# Fitting a nanobody to a helical face of LigA

The surface this nanobody covers is mostly helical, with hydrophobic side chains set among charged ones. It belongs to an Emcibacter protein containing the LigA subunit domain of the extradiol ring-cleavage dioxygenase LigAB. None of these binders has been made or tested, and all structures and binding effects are computed.

Target sequence: MSVNALEAALWQLYLHPGDADSFRSDAASYAADYRVTDKERELLVSVDVMGLIDHGVNSLLVLMAFQTIYGPERLHDYFDIVNAPAA

Starting nanobody: QVQLQESGGGLVQAGGSLRLSCAASGHTSSINTTGWFRQAPGKEREFVGAILFVTNYISYADSVKDRFTISRDNAKNTVYLEMNNLKPEDTAVYYCAANLKVRSTYRSVSDYDYWGQGTQVTVSS

Co-folded model of the target and the binder:
Amino acid sequence: MSVNALEAALWQLYLHPGDADSFRSDAASYAADYRVTDKERELLVSVDVMGLIDHGVNSLLVLMAFQTIYGPERLHDYFDIVNAPAA
Amino acid sequence: QVQLQESGGGLVQAGGSLRLSCAASGHTSSINTTGWFRQAPGKEREFVGAILFVTNYISYADSVKDRFTISRDNAKNTVYLEMNNLKPEDTAVYYCAANLKVRSTYRSVSDYDYWGQGTQVTVSS
Repeated sequence: MSVNALEAALWQLYLHPGDADSFRSDAASYAADYRVTDKERELLVSVDVMGLIDHGVNSLLVLMAFQTIYGPERLHDYFDIVNAPAA
Repeated sequence: QVQLQESGGGLVQAGGSLRLSCAASGHTSSINTTGWFRQAPGKEREFVGAILFVTNYISYADSVKDRFTISRDNAKNTVYLEMNNLKPEDTAVYYCAANLKVRSTYRSVSDYDYWGQGTQVTVSS
């Protein structure tokens, strides 16, 4: 299922620093290795935190991937996003 | 603190091309996203496109997709908007914008904290 592929893509970023480096360099190319829908690919390459969670991705995995991509110094931005009023 | 300055605007005939530049100064290493917006007379400021620095992902408004191209020159702290096949409805003041926080969204005016002064693009028919 596409959600499983999306979670696999995020999980690999956490497990493998080289994959995180590849993603930061060219997220679209990274996403091409996974069988995701166009919507899921957009969520992944934009690192759309609330979009990923609303799509059904495990929220802890989203947090871990965010921290891996942006670093721990940006973690307050993550919590600002998830604690913001719904748009 | 980040300062943005647009340049490259002007008058062009329909079908022509222009390249806009958004030069950033100040704390430029902290920029996460640069977006392009435009405001036609009597209309609200609307999203044109954005580049997300962390992933190099680029998104465009549907109305300009395939005609406009965003690119970035990190050495010059400059983001470009290449506009091709320009139409009279593209006439507007073009603004670049930046945010220093990571946000879930990038297509709304409220997603950006820093703005340039704008550059006028006029497309004659």

Residues are numbered sequentially along each chain, without an antibody numbering scheme. Each round changes the parent sequence, meaning the best design so far, and is compared with it. CDR1, CDR2 and CDR3 are the binder's recognition loops.

## CDR2 and its neighboring loops

Round 1. A colleague expects Val54Ile with Tyr106Trp to weaken binding. Is that so?

Result: No, predicted binding is stronger, and this becomes the parent sequence. In CDR2, the longer Ile54 keeps valine's contacts with target Arg24 and Tyr70 and also reaches Ile69. In CDR3, Trp106 trades tyrosine's hydrogen bond to target Glu42 for packing against Ser46. Added nonpolar contact may explain the gain, though neither change is tested alone.

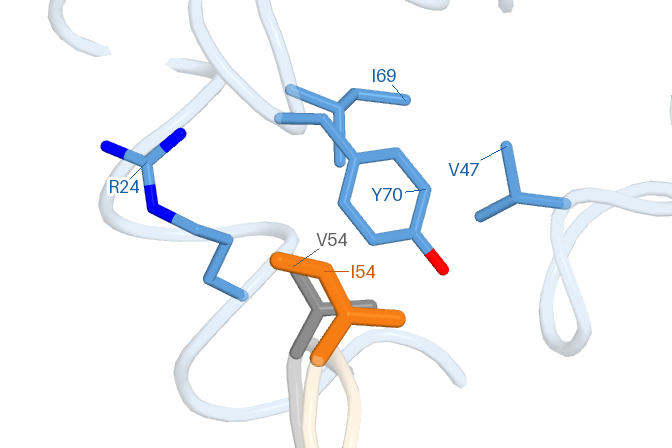
Val54Ile beside Arg24, Val47, Ile69 and Tyr70, with the old side chain gray, the new one orange and target residues blue. Each close-up shows one of several predicted models, with close polar atoms joined by dashes; some don't hold up in repeat predictions, and the text doesn't count them.

Round 2. If built, would the Thr33Arg and Thr55Asn variant beat the parent sequence?

Result: Most likely yes, by prediction, and both changes carry forward. Arg33 in CDR1 grazes target Ser46, where threonine had no steady contact. Asn55 in CDR2 keeps the contacts with target Phe23 and Ala27 and the hydrogen bond to Val45's backbone, and adds Arg24. Either change could be responsible.

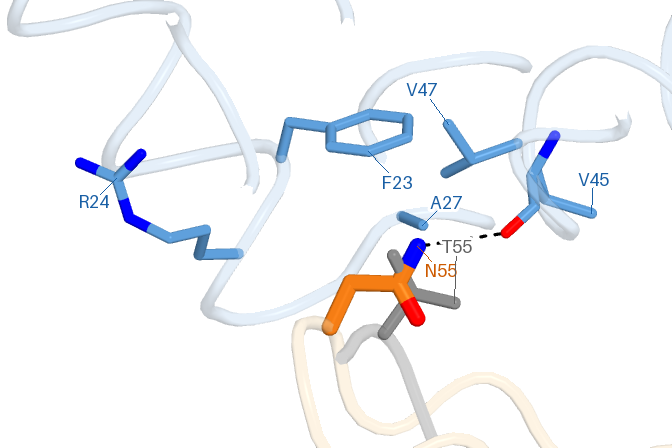
Thr55Asn among target Phe23, Arg24, Ala27, Val45 and Val47.

Round 3. How does Ile54Val with Ser104Pro compare in affinity?

Result: It closely matches the parent sequence in prediction and is not kept. Val54 loses target Arg24. Pro104 in CDR3 lacks serine's hydroxyl, giving up hydrogen bonds to target Asp48 and Met50's backbone while leaning on Ile81. Binder Lys101 loses its salt bridge to target Asp80, but new CDR2 hydrogen bonds to the target backbone may compensate.

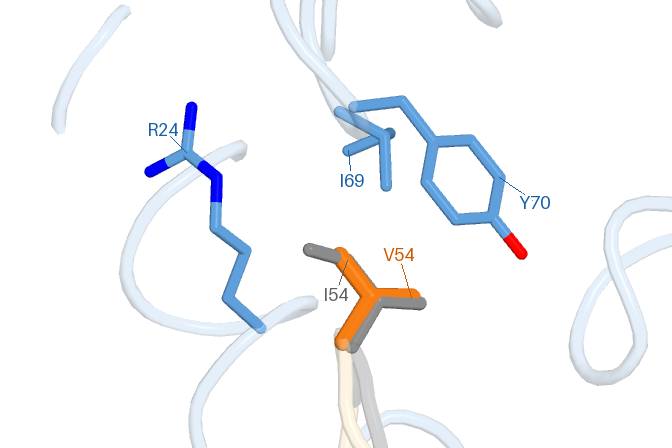
Ile54Val beside target Arg24, Ile69 and Tyr70.

Round 4. Does Asn32Ser improve binding?

Result: No, it is predicted to be roughly neutral, so the parent sequence stands. This CDR1 residue loses its hydrogen bond to target Tyr70 and only brushes Arg74, which suggests the bond contributes little.

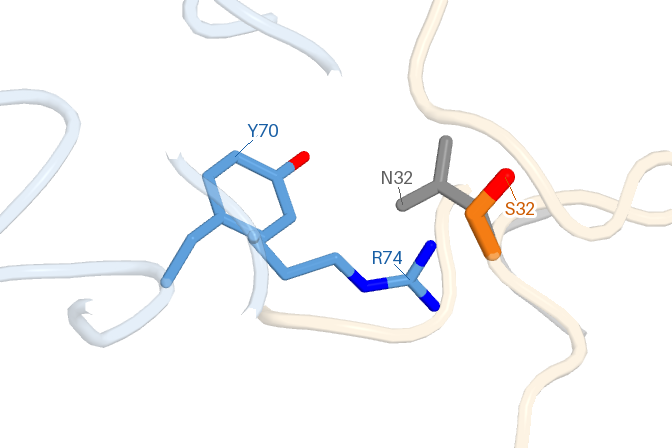
Asn32Ser near target Tyr70 and Arg74.

Round 5. Is a colleague right to expect poorer binding from Arg33His?

Result: Yes, predicted binding weakens. The shorter histidine loses arginine's light touch on target Ser46, while target Glu42 swaps its contact with binder Trp106 for binder Tyr57. Arginine's reach or charge may help, but so faint a contact explains little.

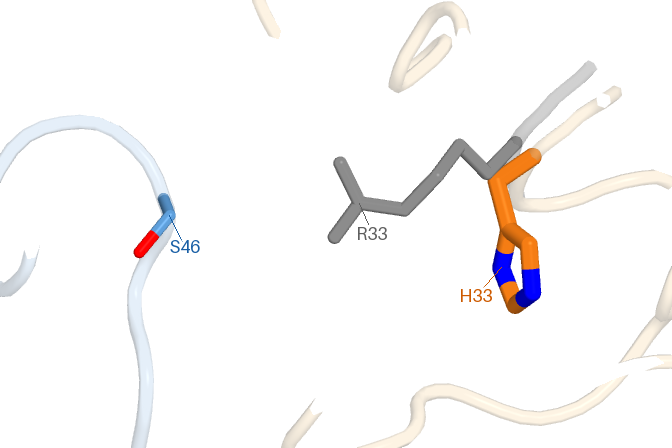
Arg33His near target Ser46.

Round 6. Would a variant with Asn55Asp and Arg107His outdo the parent sequence?

Result: Probably not; it is predicted to fall far short, and no reliable binding arrangement emerges. Aspartate could be burying a charge near target Phe23, and it cannot ordinarily donate a hydrogen bond to Val45's backbone. Histidine removes a positive CDR3 charge near target Glu42. The two effects cannot be separated.

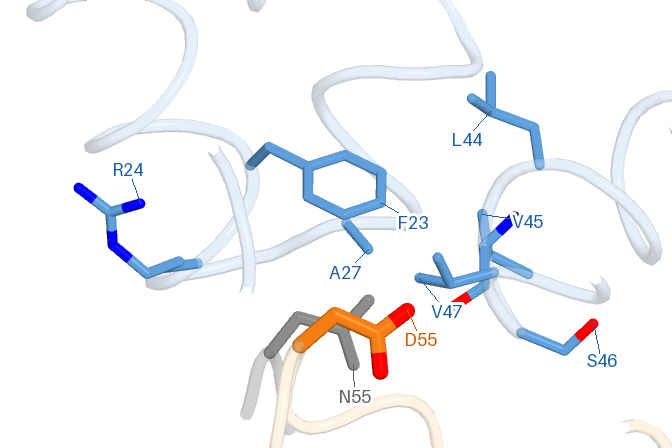
Asn55Asp laid onto the earlier design's pose, with target Phe23, Arg24, Ala27 and Leu44 through Val47.

## The start of CDR3 and the flank of CDR2

Round 7. Where does Leu100Asp stand against the parent sequence?

Result: It falls short in predicted affinity. This CDR3 position still hydrogen-bonds to target Arg74 through its backbone, although binder Tyr57 slips off target Ser46. The contacts offer no clear cause; leucine may support the loop's shape.

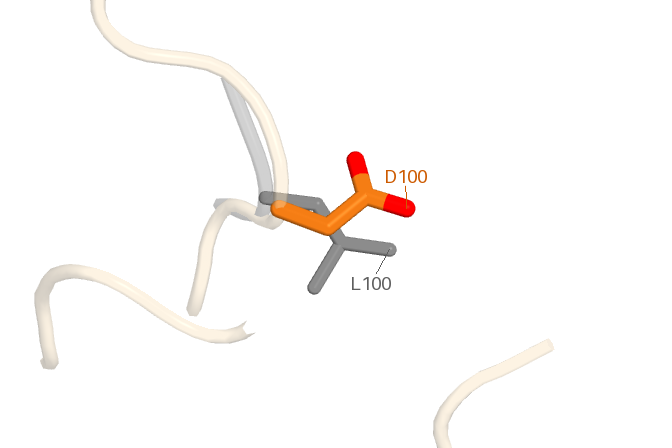
Leu100Asp, with no target residue close enough to be drawn.

Round 8. Does Lys101Glu strengthen binding?

Result: No, it makes predicted binding worse. Lys101 in CDR3 rests against target Asp77 and forms a salt bridge with Asp80. Glutamate loses that bridge and puts a negative charge near Asp77, probably turning attraction into repulsion.

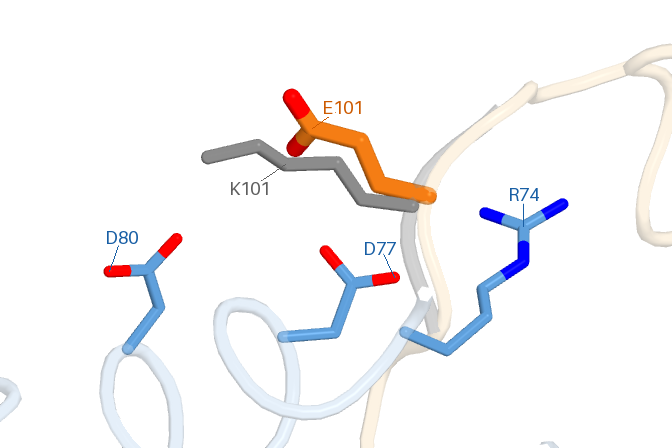
Lys101Glu facing target Arg74, Asp77 and Asp80.

Round 9. Suppose a colleague says Asn32Val with Asn55Leu binds more poorly. Would you agree?

Result: The prediction agrees, by a wide margin, and the binder cannot be placed with confidence. Neither nonpolar side chain can form the hydrogen bonds that Asn32 makes to target Tyr70 and Asn55 makes to Val45's backbone. Round 4 makes position 55 the likelier cause, though valine at 32 is not tested alone.

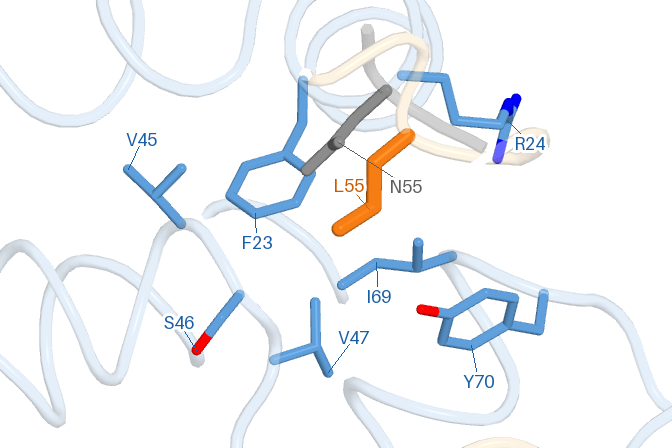
Asn55Leu among target Phe23, Arg24, Val45, Ser46, Val47, Ile69 and Tyr70.

Round 10. If made, would the Tyr57Arg variant bind better?

Result: Probably not; predicted binding is far weaker. Tyr57 in CDR2 lies against target Val45 and Ser46. Arginine keeps Val45 and gains a salt bridge to Glu42, but loses Ser46. Binder Trp106 also leaves Glu42, and binder Ser104 loses its bond to Met50's backbone. A new charge pair apparently cannot make up for the ring and these neighboring contacts.

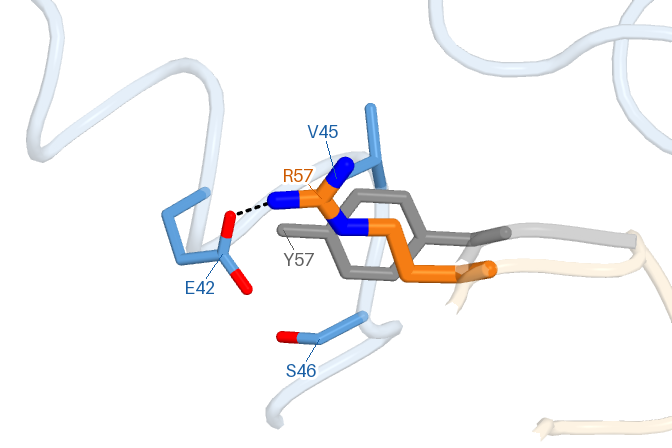
Tyr57Arg beside target Glu42, Val45 and Ser46.

Round 11. How does Ser30Gln with Lys101Asn measure up?

Result: It trails the parent sequence in predicted affinity. Gln30 in CDR1 keeps its backbone hydrogen bond to target Arg74. Asn101 loses the Asp80 salt bridge and only skims target Arg74, His76 and Asp77. The missing charge is a plausible cause, but Gln30 may contribute.

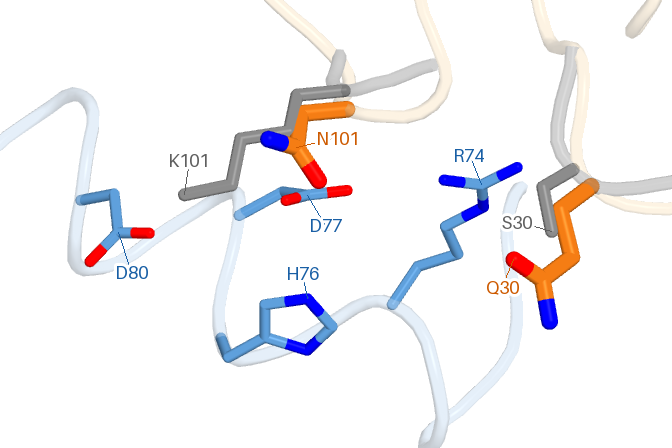
Lys101Asn and Ser30Gln with target Arg74, His76, Asp77 and Asp80.

Round 12. Does Lys101Gly help?

Result: No, computed binding is weaker. With no side chain, glycine loses the bridge to target Asp80 and scarcely meets Arg74 and Asp77. This suggests lysine contributes something beyond merely avoiding repulsion.

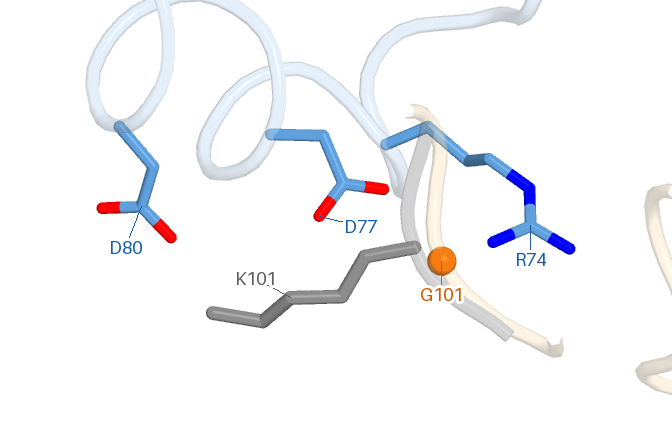
Lys101Gly near target Arg74, Asp77 and Asp80.

Round 13. Is it true that Tyr57Arg with Leu100Val weakens binding?

Result: Yes, greatly, in prediction, and no dependable model of the complex appears. The changes remove the ring against target Val45 and Ser46 and shorten the residue whose backbone holds target Arg74. Tyr57Arg was already very costly alone, so valine's own effect is unknown.

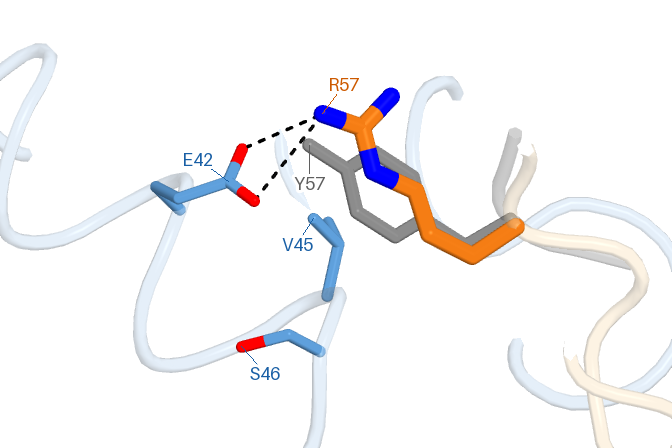
Tyr57Arg with target Glu42, Val45 and Ser46.

Round 14. Would a Lys101Leu variant surpass the parent sequence?

Result: Probably not; it is predicted to fall short. Leucine has bulk but no charge to pair with target Asp80, and makes only glancing contact with Arg74 and Asp77. Backbone hydrogen bonds from binder Ser30 to target Arg74 and binder Val102 to target Asp77 also disappear. Every replacement tried here is consistent with a preference for a long, positive side chain.

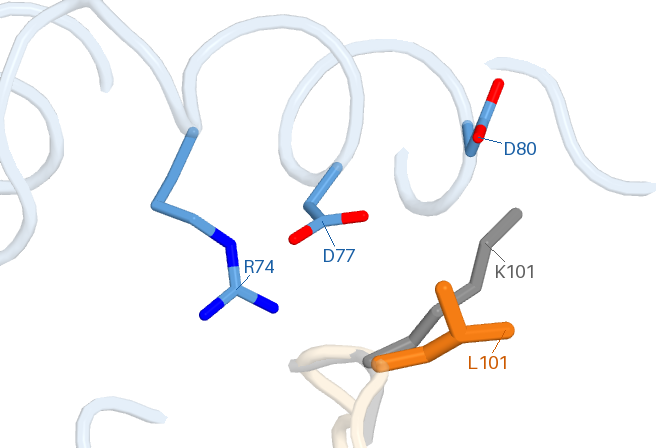
Lys101Leu facing target Arg74, Asp77 and Asp80.

## The middle of CDR3 and the patch around target Ser46

Round 15. How does Val102Arg compare in affinity?

Result: It is predicted to fall far below the parent sequence, with no trustworthy placement on the target. Val102 in CDR3 nestles against target Phe66, Tyr70 and Asp77, and its backbone hydrogen-bonds to Asp77. Arginine is probably too long and polar for this partly aromatic site, despite the nearby acid.

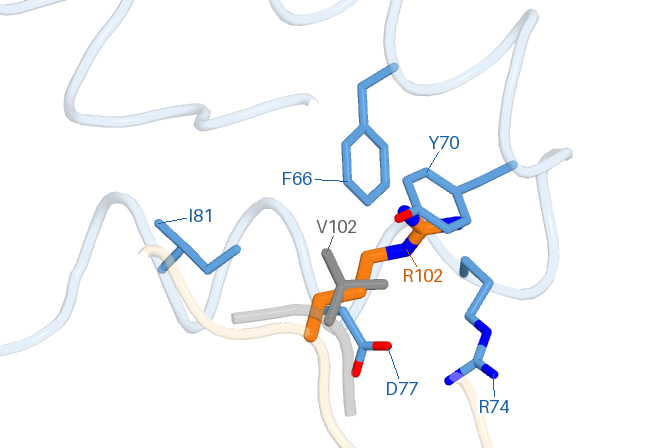
Val102Arg laid onto the earlier design's pose, with target Phe66, Tyr70, Arg74, Asp77 and Ile81.

Round 16. Does Tyr57Gln improve binding?

Result: No, predicted binding worsens. Like arginine, glutamine keeps target Val45 but loses Ser46, and binder Trp106 again leaves target Glu42. A flat ring seems to cover this patch better than either flexible polar chain.

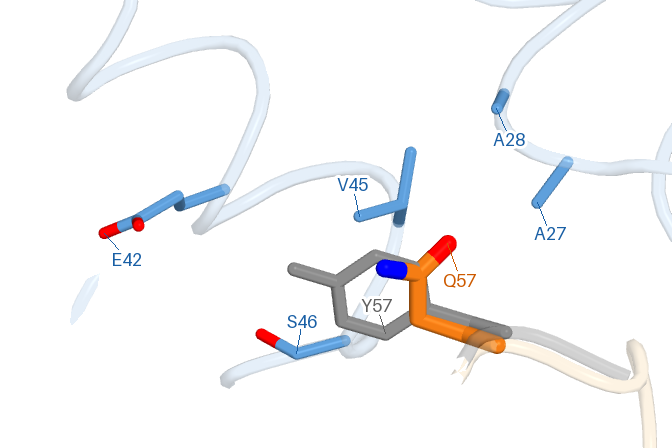
Tyr57Gln among target Ala27, Ala28, Glu42, Val45 and Ser46.

Round 17. A colleague suspects that Arg103Asp with Ser104Lys binds more poorly. What do you think?

Result: The prediction supports your colleague, and the loss is large. Position 103 in CDR3 only grazes target Ile81, before and after. Lys104 rests on target Met50 but loses serine's hydrogen bonds to Asp48 and Met50's backbone. The round 3 variant lost those too without a net penalty, so lysine's bulk or the charge reversal at 103, on an acidic face, may matter more.

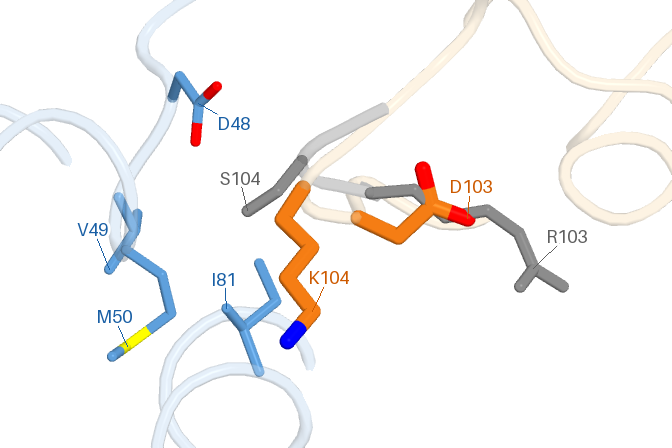
Ser104Lys and Arg103Asp with target Asp48, Val49, Met50 and Ile81.

Round 18. If built, would the Leu52Phe variant beat the parent sequence?

Result: Most likely yes, by prediction, and the change is kept. Phe52 in CDR2 sits against target Ser46, as leucine did. Nearby, binder Asn55 gains a backbone-to-backbone hydrogen bond with target Ala27, and binder Asn56 bonds to the backbones of target Arg24 and Ser25. The larger ring may help seat the loop.

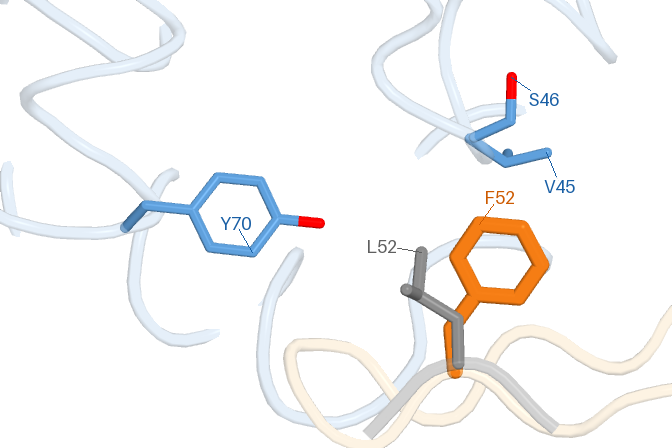
Leu52Phe beside target Val45, Ser46 and Tyr70.

## The whole interface

The best design carries Thr33Arg, Leu52Phe, Val54Ile, Thr55Asn and Tyr106Trp. It is predicted to bind far better than the starting nanobody, with moderate confidence in the modelled interface.

Final nanobody: QVQLQESGGGLVQAGGSLRLSCAASGHTSSINRTGWFRQAPGKEREFVGAIFFINNYISYADSVKDRFTISRDNAKNTVYLEMNNLKPEDTAVYYCAANLKVRSTWRSVSDYDYWGQGTQVTVSS

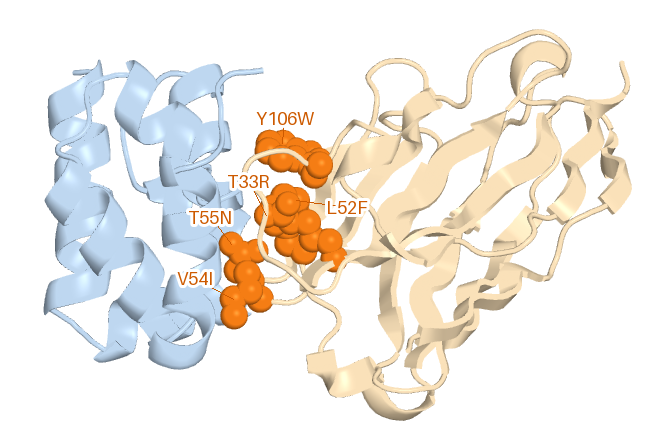
The final complex, with the target pale blue, the binder pale orange and side chains that differ from the start as orange spheres.

The predictions favor aromatic cover around target Val45 and Ser46, supplied by binder Phe52 and Tyr57, with Trp106 alongside. They favor compact hydrophobic residues on either side of target Tyr70: binder Ile54 toward Ile69, and binder Val102 toward Phe66. Binder position 55 appears to suit a small, neutral hydrogen-bond donor for target Val45's backbone, while binder Asn56 holds the backbone at target Arg24 and Ser25.

Toward the target's acids, the predictions favor binder Lys101 at Asp77 and Asp80, and the best design retains Ser104 at Asp48 and Arg107 at Glu42. Arginine is preferred to histidine at binder position 33, whereas position 32 tolerates serine. The changes to avoid are acids at 100 or 101, uncharged residues at 101, arginine at 102 and flexible polar chains at 57. Aspartate or leucine at 55, aspartate at 103 and lysine at 104 are also suspect, though each appears only in a paired change.